Student: Which surface does this minibinder cover on its target, the carnitine transport ATP-binding protein OpuCA from Planctomycetota?

The target sequence, possibly one domain of the protein, is: MTTINANLETKVQNVMQRHPVTIHDYQTVHDAVDTMTEHHVSALPVVDDGHYLKGILTLNDLVRLVQDAERTLESDLAIYDTSFLVADIIRETLGTDEVASVMSGVMFKVKQEDTLKSAAKLMIEHQLHHLPVVGKDMKLLGILSSMDFVRLVADAT

The starting binder is: MSEEEVKKEIIEKLKEKGRKIREAAYKMYKEGKISDEQYEEALKFARYFEELARAYEKGDLEKMYEVIDEIIEALLNQ

Folding the sequences together gives this model.
Amino acid sequence: MTTINANLETKVQNVMQRHPVTIHDYQTVHDAVDTMTEHHVSALPVVDDGHYLKGILTLNDLVRLVQDAERTLESDLAIYDTSFLVADIIRETLGTDEVASVMSGVMFKVKQEDTLKSAAKLMIEHQLHHLPVVGKDMKLLGILSSMDFVRLVADAT
Amino acid sequence: MSEEEVKKEIIEKLKEKGRKIREAAYKMYKEGKISDEQYEEALKFARYFEELARAYEKGDLEKMYEVIDEIIEALLNQ
Repeated sequence: MTTINANLETKVQNVMQRHPVTIHDYQTVHDAVDTMTEHHVSALPVVDDGHYLKGILTLNDLVRLVQDAERTLESDLAIYDTSFLVADIIRETLGTDEVASVMSGVMFKVKQEDTLKSAAKLMIEHQLHHLPVVGKDMKLLGILSSMDFVRLVADAT
Repeated sequence: MSEEEVKKEIIEKLKEKGRKIREAAYKMYKEGKISDEQYEEALKFARYFEELARAYEKGDLEKMYEVIDEIIEALLNQ
């Protein structure tokens, strides 16, 4: 018996957030930041009107894009936080850009019946912290985050 | 519940999990139920939760993900 007993053989569907907050690709980065702030999320699956996955937009990706544009923020990552200050900077720098122009495409995704182990390997290998969970024809079913693994460890007996 | 109250509650839960891991691990180690290596691994996870709580309190997103990745890597290596 160990004090850390996390079941990585369990399926993604047992852990994922089933009703993730989403955004459309035709909305603006300003809209995306407002949505992230309002719902306290750091990633938004990008969907079409049929709820099919088109991409993903993360706060970290937006921060990196701001840093590339400003060049002075790269060495000061520790001074920003996920509060309104970071959100204001993103709105000022990228706010009128369309989500479609800044989002990541659907390169990495998992199915609800995949194991947490396989999802974890994908996250570590590609430095990902959010994975959309899709079903038939790319229908969005949920989102898995690296924080979900923390919760799994915290709940282990 | 306000955003600040939710954040405080999450931070306290993370600190509490770290304390519980330390306490359980120490008890089992003293009772001879786990090895030196298992005890040190448990202490490493307790430290991760404590570091995560601190990073979350500061809003340090990069540090948060760094600690989370270490937790995931540790789970994969079990």

Tutor: It covers a largely hydrophobic patch across two target helices, one bearing Ala120 and Ile124, the other Met147, Phe149, Val150 and Val153. Ser42 and His129 form a polar rim. The binder's third helix makes most of the contacts, notably through Tyr65, Ile68, Asp69, Ile72, Leu75 and Leu76.

All structures and verdicts here are computed, so better and worse reflect a model's rating of the interface, with no laboratory measurement behind it. Each round's swaps are made in the binder and judged against the reference, the best design so far.

Student: What happens with M28L, E62D, I71T and L76F together?

Tutor: They are strongly disfavored by the calculation. The model cannot place this binder reliably, so there are no new contacts to read. Binder Leu76 originally rests against target Ala120 and Lys121, and Ile71 grazes Val150 and Val153. A bulky ring might crowd the first spot and a polar threonine might suit the second poorly, but neither swap is isolated.

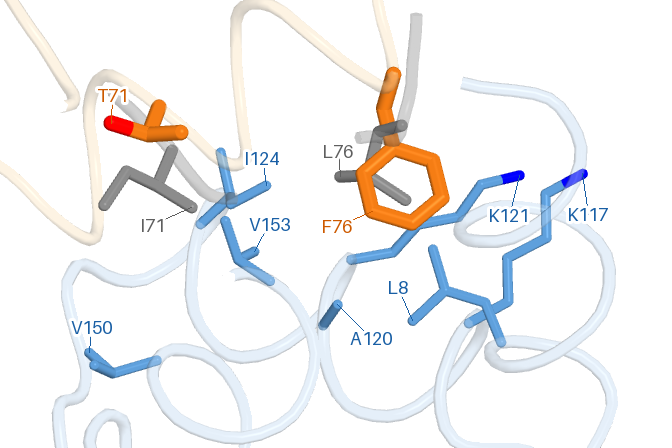
L76F and I71T near target Ala120, Lys121, Val150 and Val153, with old side chains gray, new ones orange and target residues blue. Dashes in these pictures mark polar contacts in a single prediction; only those that persist from model to model count as bonds in the text.

Student: And L52I, L61F, Y65V and D69E?

Tutor: The calculation heavily disfavors them, again finding no dependable binding arrangement. In the reference, binder Tyr65 and Asp69 hydrogen-bond to target Ser42 and His129 respectively, while Leu52 meets Val150 and Leu61 meets Leu59. Valine cannot supply tyrosine's bond, and glutamate moves the carboxylate outward, so disruption at the polar rim is one possibility.

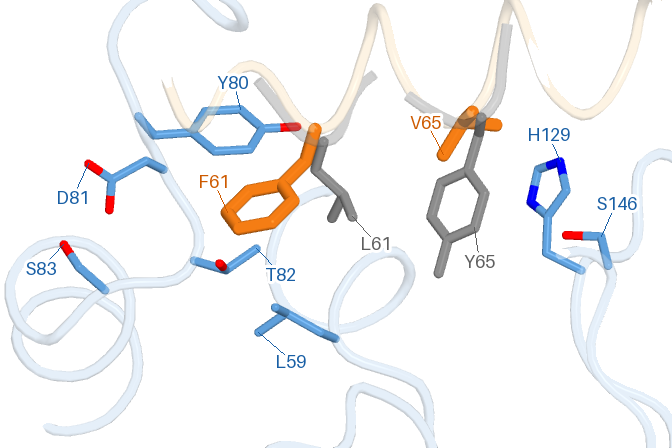
Y65V and L61F near target Leu59, Tyr80 and His129, with the variant laid onto the earlier pose.

Student: What about E62K alone?

Tutor: It is neither favored nor disfavored. Binder Glu62 has no lasting target contact, and lysine only brushes Asp76, while binder Leu75 loses touch with Ala6. The position seems too peripheral for charge reversal to matter, and the starting design remains the reference.

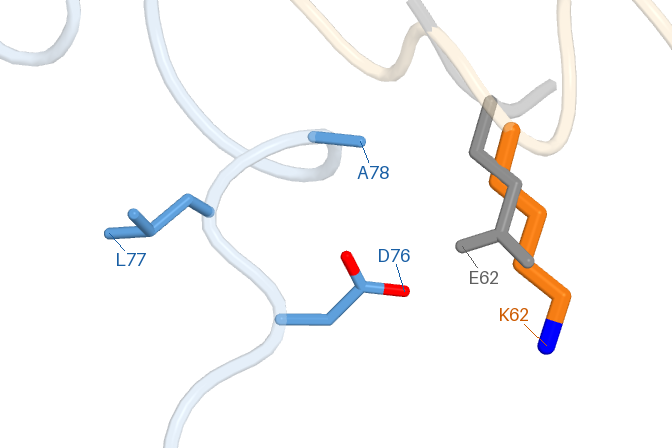
E62K beside target Asp76, Leu77 and Ala78.

Student: Suppose E62K comes with Q38E and L52V?

Tutor: That combination is favored by the calculation and becomes the reference. In the binder's second helix, Val52 gives up leucine's contact with target Val150 and skims Met147, while Glu38 just reaches Met1. Lys62 has no steady partner. The binder's first helix gains contacts: Glu3 with His39, Ile10 with Arg151, and Lys17 with the Ala156 backbone. A small shift in seating may help, though no single swap can take credit.

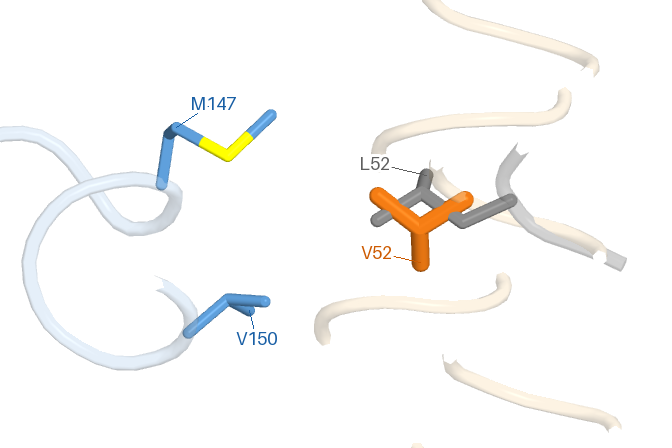
L52V beside target Met147 and Val150.

Student: How do F49E, D60R, I72L and E73Y fare?

Tutor: They are sharply disfavored. Binder Glu49 keeps phenylalanine's contact with target Val153 but loses Val150, and brings a charge to a greasy surface, which is probably costly. Leu72 trades Ser146 for Met123, Tyr73 has less contact with Ile124 than glutamate did, and Arg60 stays marginal near Ile79. The blame cannot be divided among them.

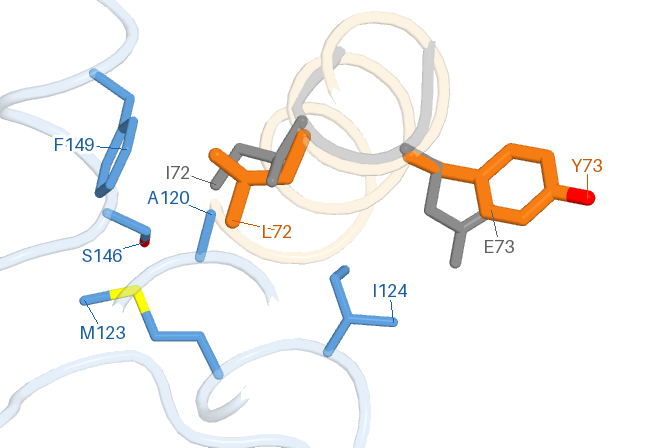
I72L and E73Y near target Met123, Ile124, Ser146 and Phe149.

Student: What does Y65S do by itself?

Tutor: This one swap is strongly disfavored by the calculation. Serine still touches target His129, but tyrosine's hydrogen bond to Ser42 disappears, as does a backbone bond between binder Gly59 and target Asp81. Both side chains carry a hydroxyl, so the likely problem is reach: serine is too short to engage the rim's polar groups.

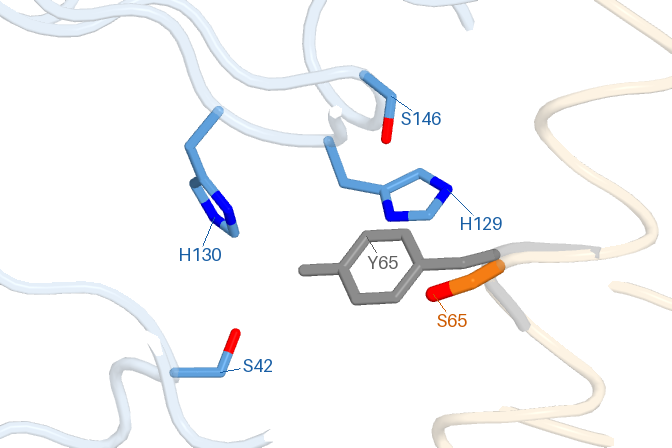
Y65S among target Ser42, His129, His130 and Ser146.

Student: And F49I?

Tutor: The calculation is indifferent, so the reference stands. Binder Phe49 lies against target Val150 and Val153, whereas isoleucine only grazes Val153. Neighboring binder Phe45 settles onto Val153, perhaps compensating. An aromatic ring appears dispensable at position 49.

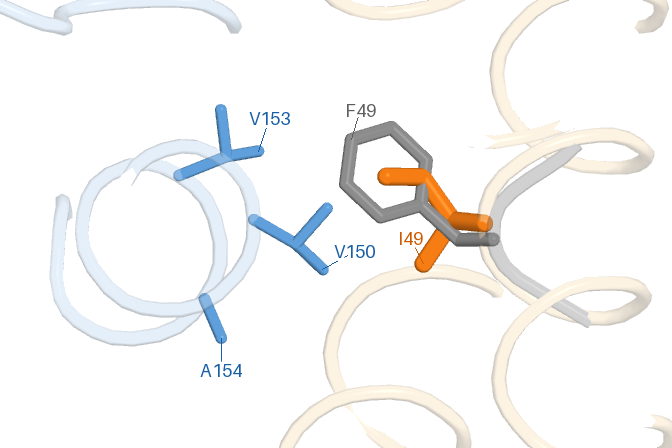
F49I beside target Val150, Val153 and Ala154.

Student: What comes of I10T, K62E and Y65R?

Tutor: The set is heavily disfavored, and the model finds no trustworthy placement. K62E merely restores the starting residue at a peripheral site. The other swaps replace binder Ile10, which leans on target Arg151, and Tyr65, which engages Ser42 and His129. Arginine may be a poor partner for the rim's histidines, but that is conjecture.

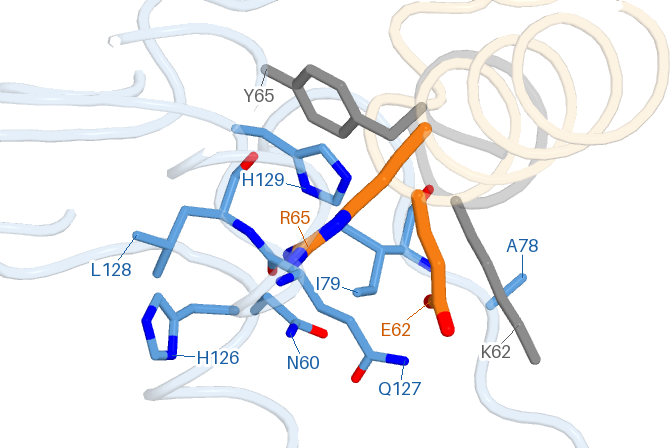
Y65R and K62E near target Asn60, Ala78 and His129, with the variant laid onto the earlier pose.

Student: How about I10V, K58E, I72L and L76M?

Tutor: They are disfavored by the calculation. Binder Val10 keeps target Arg151, and position 58 has no steady contact either way. Met76 spreads beyond leucine's Ala120 and Lys121 to Lys117 and Ile124. Leu72 gains Ala120 but loses Ser146, and binder Asp69 slips off Ile124. Touching more residues need not mean fitting better, although the responsible swap is unclear.

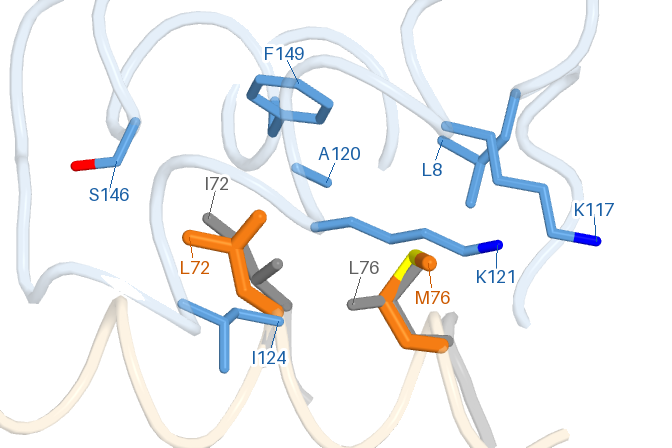
L76M and I72L near target Lys117, Ala120, Lys121, Ile124 and Phe149.

Student: What if the only swap is L61Q?

Tutor: It comes out about even and is not kept. Binder Leu61, early in the third helix, rests on target Tyr80 and Asp81 in a loop. Glutamine instead makes glancing contact with Ser42 and Leu59, and binder Gly59 loses its backbone bond to Asp81. These loop contacts apparently contribute little.

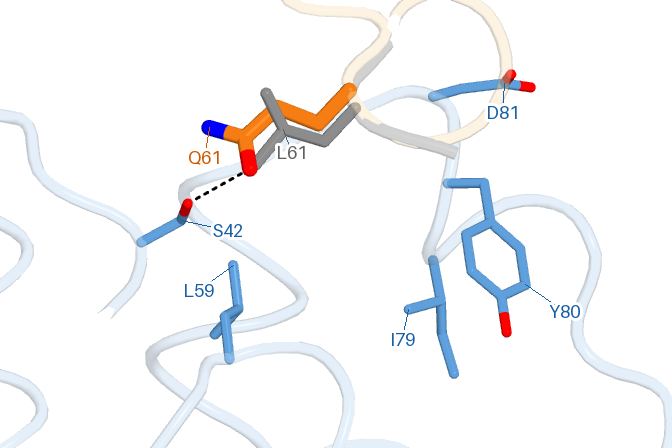
L61Q near target Ser42, Leu59, Tyr80 and Asp81.

Student: And K17A?

Tutor: The calculation favors it, and Ala17 joins the reference. Binder Lys17, in the first helix, hydrogen-bonds to the backbone of target Val153 and Ala156. Alanine gives up those bonds yet keeps contact with Ala154, and binder Lys20 now meets Thr157. Perhaps a small side chain lets the target's tail nestle closer, or avoids the cost of restraining a flexible lysine.

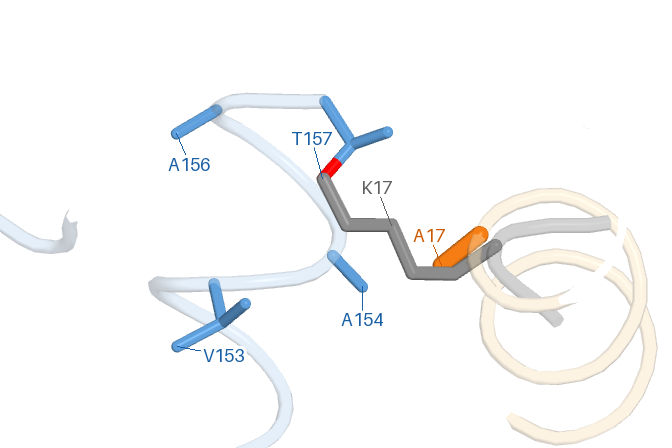
K17A beside target Val153, Ala154, Ala156 and Thr157.

Student: Where do F45Y, V52L and Y65E lead?

Tutor: To no real change in the calculation, so the reference stays. Binder Glu65 replaces tyrosine's hydrogen bonds to target Ser42 and His130 with one to Asn60, still touching His129. Leu52 moves from Met147 back to Val150, and Tyr45 sits more firmly on Ile4. Meanwhile the salt bridge from binder Lys13 to Asp155 goes, so gains and losses may cancel.

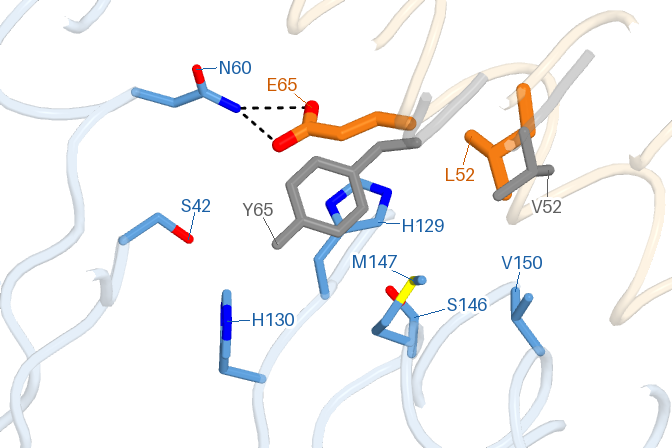
Y65E and V52L near target Ser42, Asn60, His129, Met147 and Val150.

Student: What about E3T, M64V, I71F and I72Y?

Tutor: The calculation disfavors them by a wide margin and leaves the binder's position uncertain. In the reference, binder Ile72 fits among target Ala120, Ile124, Ser146 and Phe149, with Ile71 on Val150. Adjacent aromatic rings could overfill this area. However, Met64's contact with Met147 and Glu3's with His39 and His40 are also at stake.

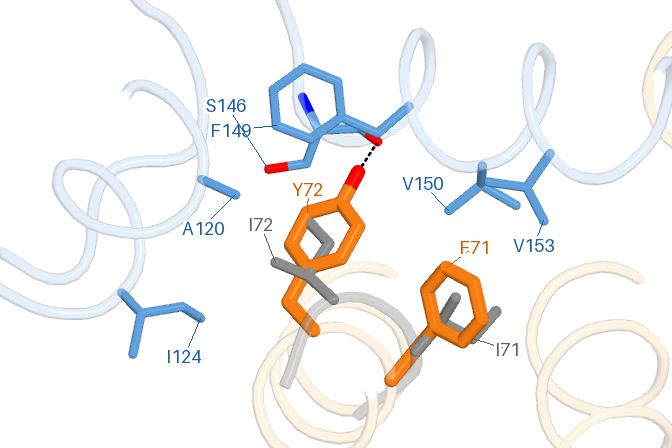
I72Y and I71F near target Ala120, Ile124, Phe149 and Val150.

Student: What does Y65E do without other swaps?

Tutor: It is neither favored nor disfavored, and Tyr65 stays. Glutamate gives up the bonds to target Ser42 and His130, but lies against His129 and hydrogen-bonds to it. Set beside the serine result, this suggests that position 65 needs to reach a polar partner on the rim, though the partner can vary.

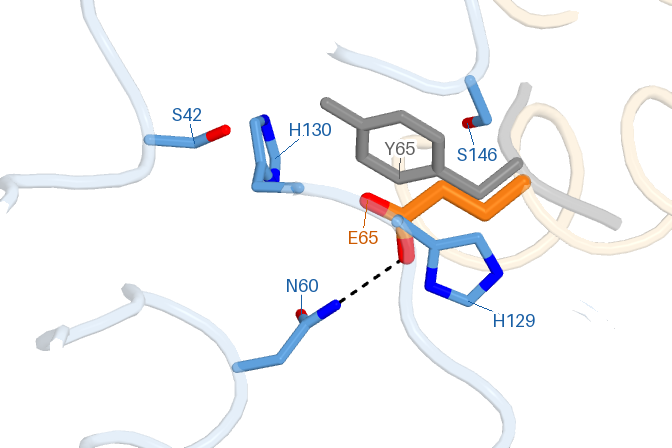
Y65E among target Ser42, Asn60, His129 and His130.

Student: And I10D?

Tutor: The calculation rates it level with the reference, so Ile10 remains. Aspartate preserves the contact with target Arg151 and adds a salt bridge. Charged groups must shed some water to pair, which may offset the attraction here.

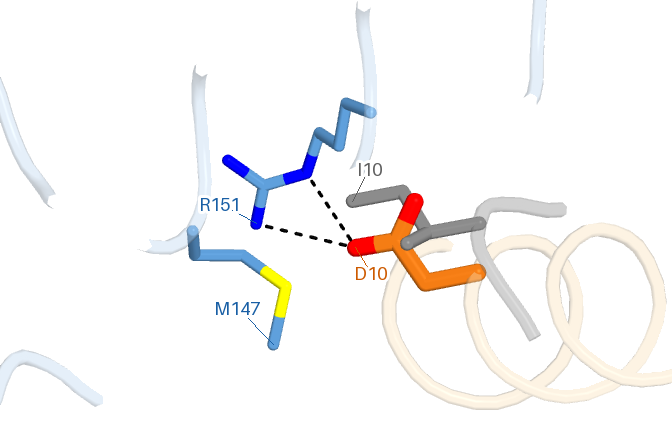
I10D beside target Met147 and Arg151.

Student: How do I10T, V52L, Y65R and I72L perform?

Tutor: They are strongly disfavored. Binder Thr10 keeps target Arg151, and Leu52 exchanges Met147 for Val150. Arg65 touches His129 but forms neither of tyrosine's hydrogen bonds, while Leu72 loses Ala120 and Ser146. Both Y65R and I72L recur in disfavored sets, which makes them suspects, but neither appears alone.

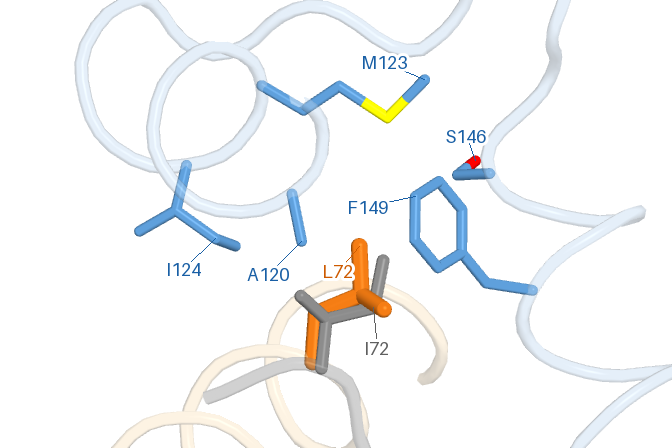
I72L among target Ala120, Ile124, Ser146 and Phe149.

Student: What about G18A, M28E, F49L and V67Y?

Tutor: This set is favored by the calculation and becomes the reference. Binder Leu49 keeps target Val153 while releasing Val150, and Glu28 grazes Met1. Elsewhere, binder Ala17 gains Thr157, and Leu61 meets Tyr80 and Asp81. Positions 18 and 67 have no steady target contact before or after. Alanine may stabilize the first helix better than glycine, but the contacts do not clearly explain the gain.

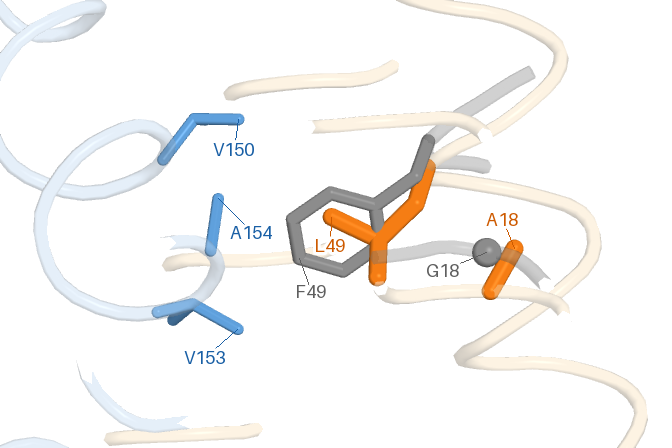
F49L and G18A near target Val150, Val153 and Ala154.

Student: Which design is best overall?

Tutor: This latest reference, carrying K17A, G18A, M28E, Q38E, F49L, L52V, E62K and V67Y. The calculation favors it greatly over the start and is confident in its interface.

Its sequence is: MSEEEVKKEIIEKLKEAARKIREAAYKEYKEGKISDEEYEEALKFARYLEEVARAYEKGDLKKMYEYIDEIIEALLNQ

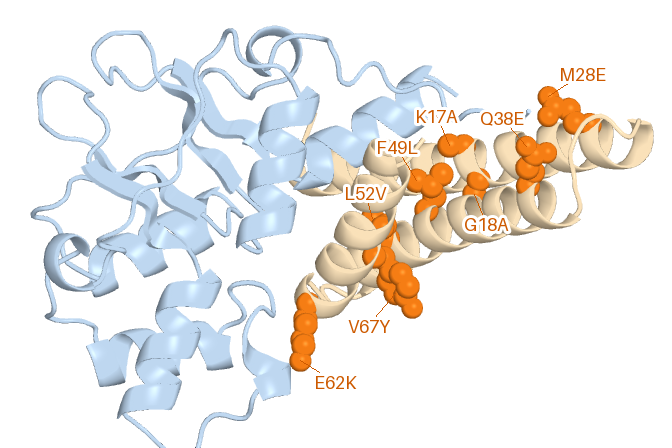
The whole final complex, with the target pale blue, the binder pale orange and side chains that differ from the start as orange spheres.

Student: So what does this target want from a binder?

Tutor: The predictions favor an aliphatic face on the binder's third helix: Ile68 and Ile71 on target Val150, Ile72 between Ile124 and Phe149, Leu75 on Val153, and Leu76 on Ala120 and Lys121. At the rim, they favor keeping binder Asp69 bonded to target His129, with tyrosine or glutamate at position 65. The best design retains Tyr65 against His129, though without its earlier hydrogen bonds.

Around that core, they favor alanine over lysine at binder position 17, facing target Ala154, and accept phenylalanine, isoleucine or leucine at 49, facing Val153. Positions 10, 61 and 62 tolerate polar or charged residues.

The clearest thing to avoid is serine at 65. Valine or arginine there, glutamate at 49, and replacements for Ile71, Ile72 or Leu76 also look risky, although those warnings rest on combined swaps.